Q: The target is single strand binding protein: MLNSCTIQGRLAADPQLRQTTSGKSVCSFRVASTRNFGKEPETDWLDCVAWGQTGEFVSKYFQKGAQILLHGSIQTRQYQDKNGNNRKAVEINAERVFFCGGKQALSATDTPVQSRTVPSLGSSEFSGSFAPIEEDEDLPF

The starting minibinder is: GLFFELEEPAEEFLDAVDELLEGVDDEELRRLAREAVRDVIEHLRRNAGLEPGDRLRVAFDLDEEKKEVKIKDARPYRVSR

A model of the two together, with the target as the first chain:
């Protein structure tokens, strides 16, 4: 039975990696995802979990504020709060995660024939001059 | 921090990273950067079905004071025929 979602957003805080009693890794994180309604965007705060190697990867290479693109499934969990009230949590099981840092979103189709030619690795590198000046500005622009 | 952005074939990517990092004097930071990129390549292989001949685009920052590597973007890239 199909249960599938794709979410893009930013981590609201550093991910929390833990292990179960059986030794499996699980990473908990929250994604802030903004809906665009013209003048005033709205933010959804989505609770996510990632298991095993995926969880470890998120814990290692993502941090508060990082953009993330994920594919997973929506799960509900019922629990009883400390006052005895029945509650329902909605969580996303992040099955695959991806970086999302440029203007081009992850595509389900191949890139067209005209490939992006970015500067090769030698053309943008200066050895020896990592002066504080770059601290004051982003890239030269 | 030092910012790097690279687009190369997947099978040549680590060699290209090593060449790019020759300008970085800190051996530990170079090792951490290479390790991070290798982890990212393996991750993309598992999650995106990376094939021989596919190209990658990876952007990362090196923080020389904190000895940290931050991956800013990493994605596979295919040229359609």
């Amino acid at each position: 039975m199909l249960n599938s979602c794709t979410i893009q957003g930013r981590l609201a805080a550093d991910p929390q990696l833990r292990q179960t009693t059986s030794g499996k890794s699980v990473c908990s994180f929250r994604v802030a995802s903004t809906r665009n309604f013209g003048k005033e965007p709205e933010t959804d705060w989505l609770d996510c979990v990632a298991w095993g190697q995926t969880g470890e990867f998120v814990s290692k290479y993502f941090q508060k504020g990082a953009q993330i693109l994920l594919h997973g499934s929506i799960q509900t969990r019922q629990y009883q709060d400390k006052n005895g009230n029945n509650r329902k949590a909605v969580e996303i099981n992040a099955e695959r995660v991806f970086f999302c840092g440029g203007k081009q979103a992850l595509s389900a189709t191949d890139t067209p024939v005209q490939s992006r030619t970015v500067p090769s690795l030698g053309s943008s590198e200066f050895s020896g001059s990592f002066a504080p000046i770059e601290e004051d500005e982003d890239l030269p622009f | 921090g030092l910012f790097f952005e690279l687009e190369e074939p997947a099978e040549e990517f680590l060699d290209a990273v090593d060449e790019l990092l020759e300008g970085v004097d800190d051996e530990e930071l170079r090792r951490l950067a290479r390790e991070a990129v290798r982890d990212v390549i393996e991750h993309l292989r598992r999650n995106a079905g990376l094939e021989p001949g596919d190209r990658l685009r990876v952007a990362f920052d090196l923080d020389e004071e904190k000895k940290e590597v931050k991956i800013k973007d990493a994605r596979p890239y295919r040229v359609s025929r």

A: All structures and binding effects here are model predictions, so experiments might show something different.

Q: The first mutant is N47Q+K72L. In the binder's second helix, Asn47 rests against target Arg96 and Phe98, and its backbone hydrogen-bonds to Arg96. Lys72, in the third strand, grazes target Gly101. Is this mutant a weaker or stronger partner?

A: Much stronger, the prediction says, and it becomes the reference for further mutations. The binder shifts, and Gln47 keeps the old contacts while adding hydrogen bonds to target Thr54 and the Val97 backbone. Leu72 only brushes target Phe99, Gly101 and Gly102. Glutamine's longer reach plausibly helps, though the mutations aren't separated.

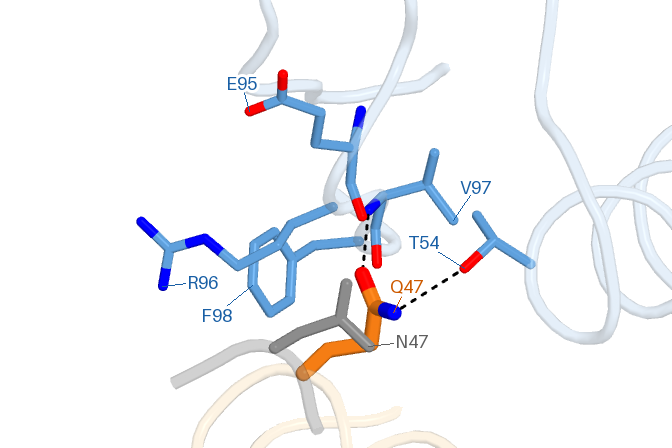
N47Q with target Thr54, Glu95, Arg96, Val97 and Phe98, showing the old side chain in gray, the new in orange and target residues in blue. Each close-up shows one of several predicted models, with close polar atoms joined by dashes; a bond that most other predictions lack is treated as absent in the text.

Q: The binder's Glu35, in the second helix, forms a salt bridge with target Lys60, while its Arg75 skims target Cys100 and Gly101. Rate E35R+R75M: helps, hurts, or neutral?

A: Neutral, as modelled, so the reference stays. Arg35 puts a positive charge near target Lys60, and Met75 has no lasting contact. The contacts don't explain why the like charges are tolerated.

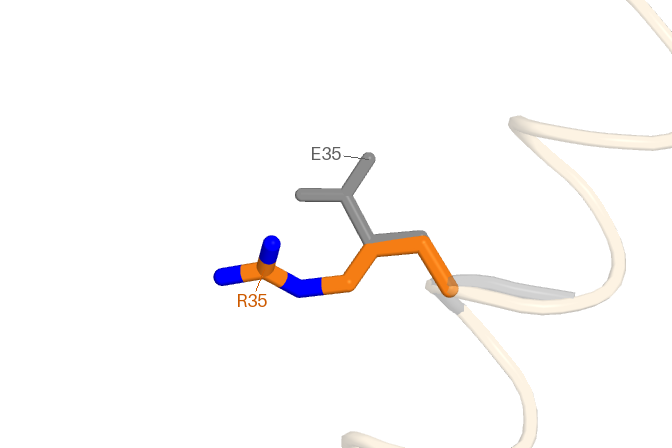
E35R, with the old binder overlaid on the new pose and no target residue close enough to draw.

Q: Binder Glu7, in the first strand, grazes target Phe126, and Ala74, in the third, sits against target Phe99. What's the verdict on E7R+A74P?

A: Unfavourable, with far weaker predicted binding. Arg7 brushes target Ser120, and Pro74 still meets Phe99. Binder Gln47 leaves target Phe98 but bonds to the Glu95 backbone. Proline lacks a backbone NH and may distort the strand, although Arg7 could also contribute.

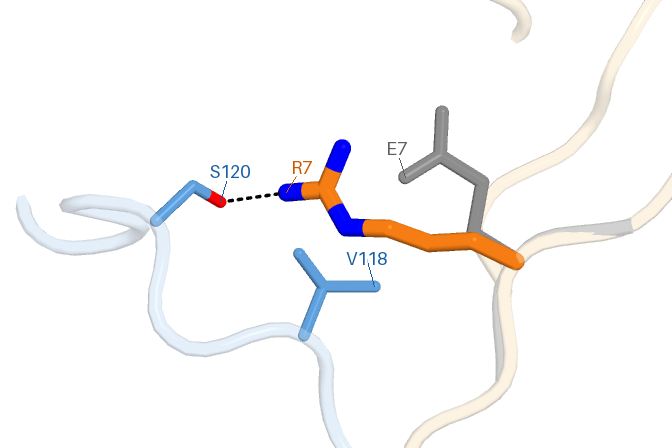
E7R, overlaid on the new pose, with target Val118 and Ser120.

Q: Binder Leu20, in the first helix, has no stable target contact. Arg46, in the second, lies against target Gln53 and hydrogen-bonds to it. Is binding better after L20A+R46W, or not?

A: Not. It's predicted to be far worse. Ala20 stays out of contact, Trp46 touches target Gln53 without the hydrogen bond, and binder Gln47 loses its bond to target Thr54. A bulky ring may suit this polar patch poorly, but the shorter side chain at 20 could matter too.

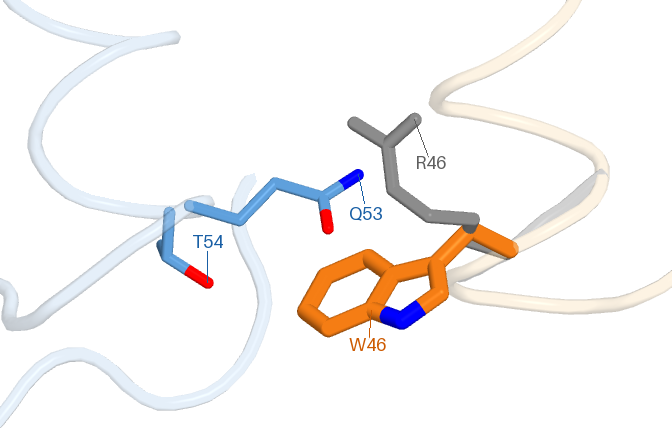
R46W, overlaid on the new pose, with target Gln53 and Thr54.

Q: Binder Glu5, in the first strand, has no lasting contact, and Leu44, in the second helix, just reaches target Phe98. Could E5R+L44Y weaken the interaction?

A: Unlikely; it's predicted to strengthen it, and this becomes the reference. Tyr44 lies against target Phe98 and hydrogen-bonds to the Phe99 backbone, while Arg5 skims target Thr117 and Val118. Binder Gln47 trades its Phe98 contact for a bond to the target's Glu95 backbone, and binder Lys70 meets target Gln63. Tyrosine's combination of ring and hydroxyl is a likely reason, though Arg5 may share the credit.

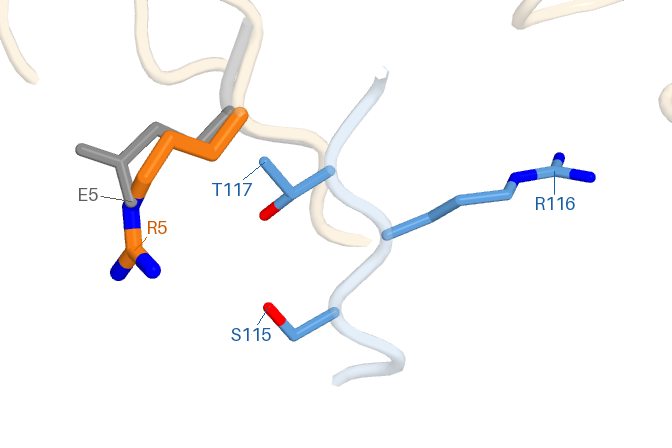
E5R, overlaid on the new pose, with target Ser115, Arg116 and Thr117.

Q: The binder's Phe3, in the first strand, rests on target Gln114 and Ser115, and its loop residue Arg78 has no regular partner. Does F3H+R78F bind more weakly or more strongly?

A: Apparently neither, in the prediction, so the reference holds. His3 settles against target Thr111, and Phe78 remains unengaged. This stretch of the target may be flexible enough to exchange one contact for another.

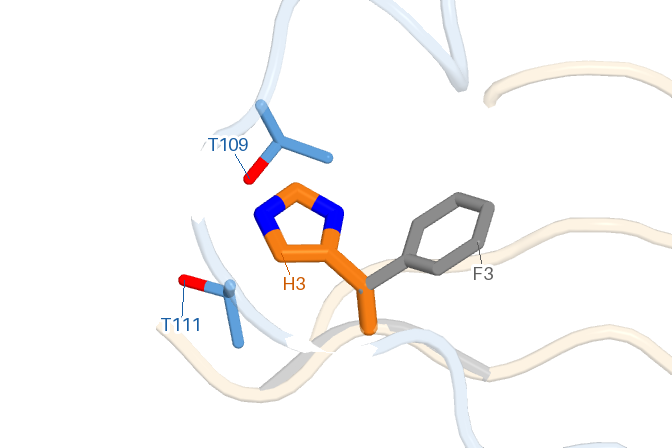
F3H, overlaid on the new pose, with target Thr109 and Thr111.

Q: Binder Glu7 still grazes target Phe126, while Glu12, in the first helix, makes no persistent contact. Does E7V+E12Q help, hurt, or come out neutral?

A: It's computed to be neutral and isn't kept. Neither new residue holds on to the target, which suggests that these two negative charges contribute little to binding.

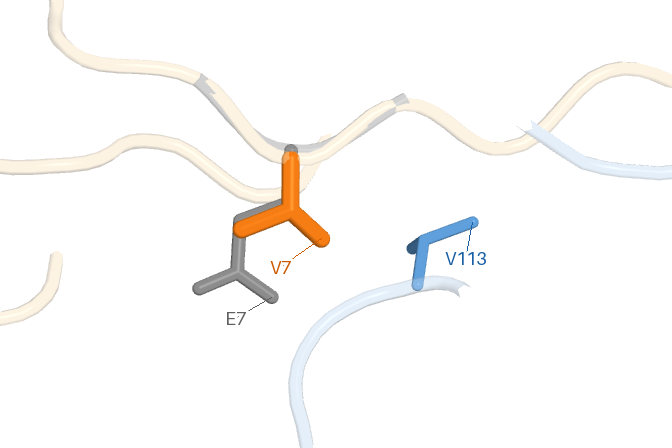
E7V, overlaid on the new pose, with target Val113.

Q: Gly1, at the binder's tip, brushes target Thr111, and Phe3 lies on target Gln114 and Ser115. What's the verdict on G1S+F3H?

A: Neutral. Predicted binding is about unchanged, and the reference stays. Both new residues lightly touch target Arg116, and His3 also skims Gln114. Binder Gln47 loses its bonds to target Thr54 and Glu95, so those two may be dispensable here.

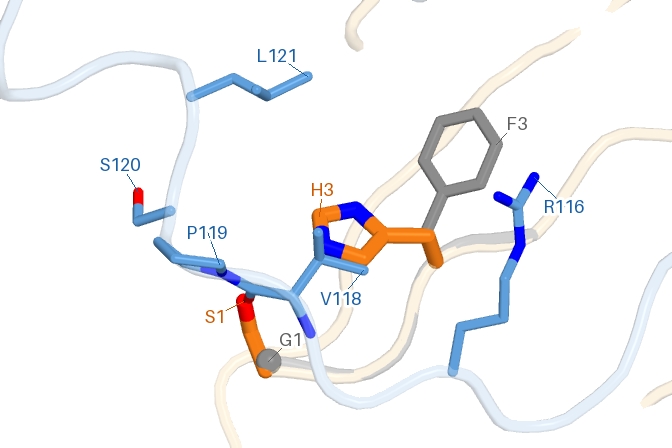
G1S+F3H, overlaid on the new pose, with target Arg116, Val118, Pro119, Ser120 and Leu121.

Q: In the binder's third strand, Asp73 sits against target Gly101 and bonds to its backbone, while Tyr77 has no lasting contact. Is binding better after D73N+Y77T?

A: Not better; about the same as modelled, so neither mutation is kept. Asn73 preserves both interactions and adds target Phe141, while binder Lys70 leaves target Gln63. An amide can also hydrogen-bond to backbone, so the charge at 73 is probably unnecessary.

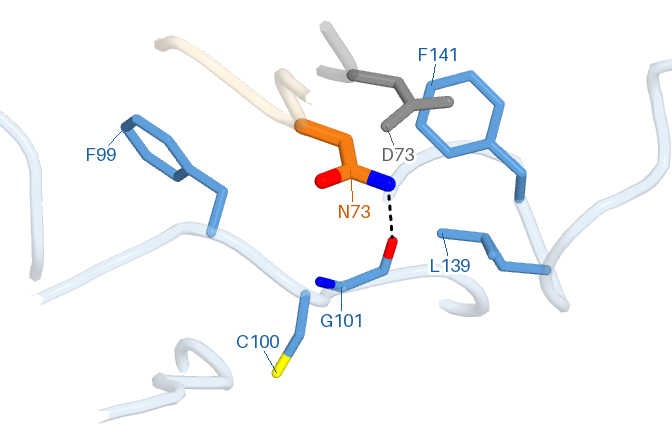
D73N with target Phe99, Cys100, Gly101, Leu139 and Phe141.

Q: Back in the first strand, binder Phe3 contacts target Gln114 and Ser115, and Glu7 skims target Phe126. Could F3Y+E7D weaken the interaction?

A: Yes, it's expected to weaken it greatly. Tyr3 moves to target Phe130, and Asp7 finds no steady partner. Binder Gln47 loses its bonds to target Thr54, Glu95 and Arg96, although binder Ala48 picks up a backbone bond to Arg96. That rearrangement may be the cost, but it's unclear why such modest substitutions would cause it.

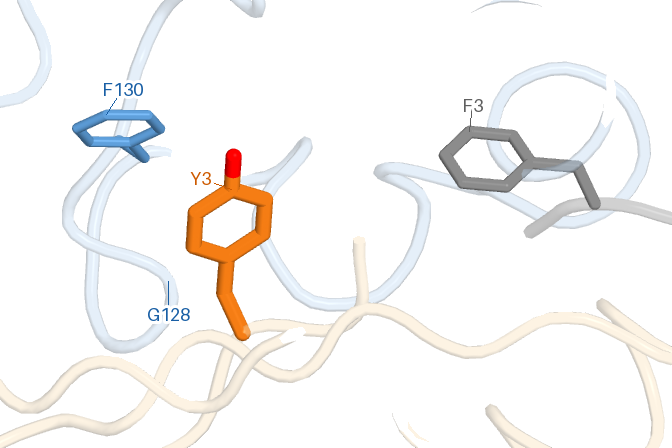
F3Y, overlaid on the new pose, with target Gly128 and Phe130.

Q: In this reference, binder Leu20 just reaches target Arg116, and Pro76, in the third strand, has no stable contact. Is L20A+P76A a weaker or stronger partner?

A: Neither, by the prediction, and the reference stands. Neither alanine engages the target, though binder Val40 and Tyr44 gain contact with target Phe99. Tolerance of Ala20 here points toward Trp46 as the problem in L20A+R46W, without proving it, since the backgrounds differ.

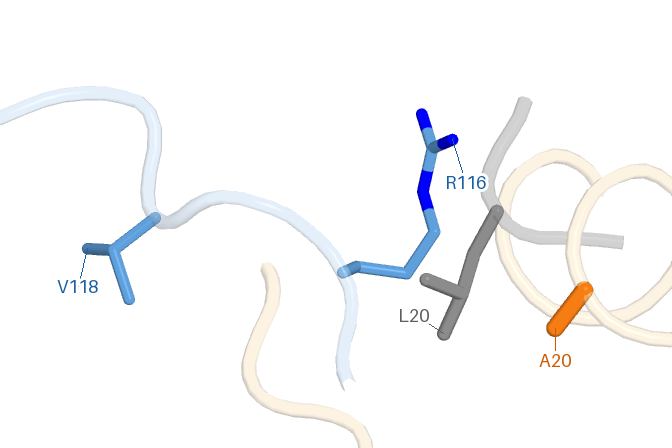
L20A with target Arg116 and Val118.

Q: Binder Ala36, in the second helix, nestles against target Tyr61, and Glu7 grazes target Phe126. How would you rate E7L+A36I?

A: It hurts predicted binding. Leu7 has no lasting contact, and Ile36 still meets Tyr61. The salt bridge from binder Glu35 to target Lys60 goes, as do Gln47's bonds to target Thr54 and Glu95. Other mutants tolerate those losses separately, so crowding by the larger, branched isoleucine may be the underlying problem.

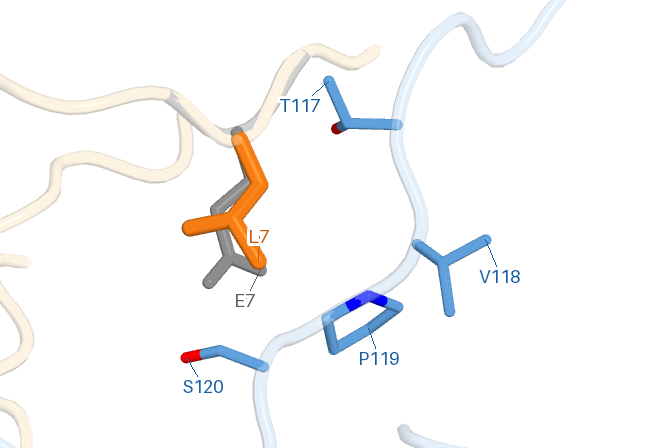
E7L, overlaid on the new pose, with target Thr117, Val118, Pro119 and Ser120.

Q: Binder Phe4, in the first strand, leans on target Arg116, and Ile71, in the third, contacts target Tyr61 and Phe99. What's the verdict on F4Q+I71M?

A: Unfavourable, with weaker computed binding. Gln4 lets go of the target, while Met71 still touches both rings. Binder Gln47 loses its bonds to target Thr54, Glu95 and Arg96. Either the missing phenylalanine or a looser fit from flexible methionine could be responsible.

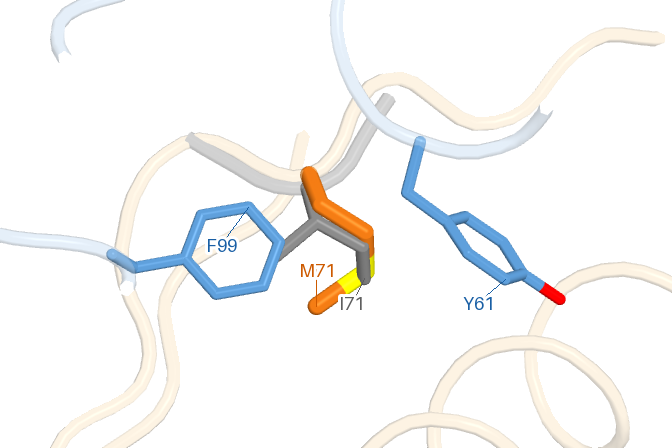
I71M, overlaid on the new pose, with target Tyr61 and Phe99.

Q: Binder Leu20 brushes target Arg116, and Ser80, in the binder's end loop, has no regular partner. Is binding better after L20P+S80A, or not?

A: Not. It's modelled as worse. Neither new residue holds a contact, and binder Lys70 leaves target Gln63. Since alanine can be tolerated at 20, the likelier cause is proline disturbing the first helix.

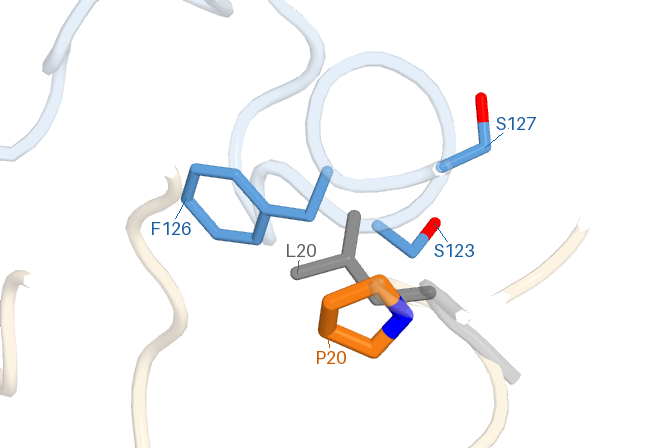
L20P, overlaid on the new pose, with target Ser123, Phe126 and Ser127.

Q: Binder Lys70, in the third strand, rests on target Gln63, and Glu7 skims target Phe126. Could E7V+K70R weaken the interaction?

A: Unlikely; it's expected to stay similar, so the reference remains. Arg70 keeps the Gln63 contact, and Val7 just reaches target Ile133. Arginine and lysine are both long and positive, which probably lets either do this job.

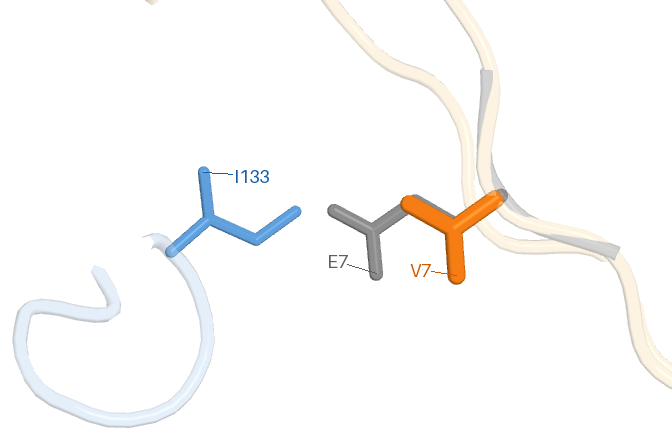
E7V, overlaid on the new pose, with target Ile133.

Q: Binder Ala74 sits against target Phe99, with Glu7 again grazing target Phe126. Is E7I+A74S a weaker or stronger partner?

A: Weaker, it appears from the prediction. Ile7 has no stable contact, Ser74 stays on Phe99, and binder Lys70 leaves target Gln63. Because the similar valine is tolerated at 7, suspicion falls on serine's polar hydroxyl beside an aromatic ring, though that change isn't isolated.

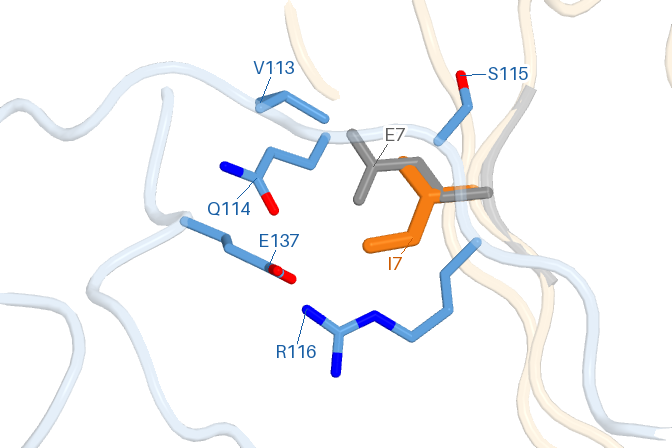
E7I, overlaid on the new pose, with target Val113, Gln114, Ser115, Arg116 and Glu137.

Q: Which design comes out best overall?

A: The one carrying E5R+L44Y+N47Q+K72L, which is predicted to bind far better than the start: GLFFRLEEPAEEFLDAVDELLEGVDDEELRRLAREAVRDVIEHYRRQAGLEPGDRLRVAFDLDEEKKEVKILDARPYRVSR

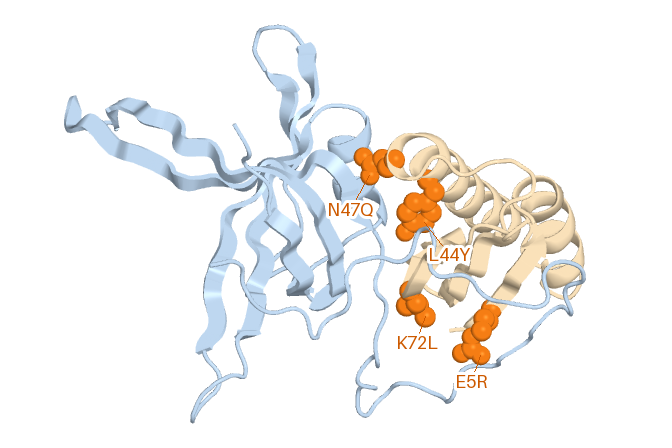
The whole final complex, with the target in pale blue, the binder in pale orange and the side chains that differ from the start as orange spheres.

Q: What does this target want from a binder?

A: The predictions favour a helix and a strand that cover its aromatic residues and hydrogen-bond to the nearby backbone. On the binder's helix, small Ala36 fits against target Tyr61, Val40 and His43 cover target Phe57, and Tyr44 offers a ring to target Phe98 and a bond to the Phe99 backbone. On the strand, they favour nonpolar Ile71 and small Ala74 against target Phe99.

Polar side chains complete the modelled interface. Binder Gln47 reaches target Thr54 and the backbone of Glu95 and Val97, and its own backbone bonds to Arg96. Binder Arg46 bonds to target Gln53, and binder Asp39, never varied, engages target Lys60 and Tyr61. Aspartate or asparagine appears to serve at binder position 73, and lysine or arginine at 70.

Q: And what should a design avoid?

A: The predictions disfavour mutants with proline at binder position 20 or 74, isoleucine at 36, tryptophan at 46 or serine at 74, along with F3Y+E7D and F4Q+I71M. Every mutant pairs two changes and shifts the pose, so these single-position lessons remain inferences.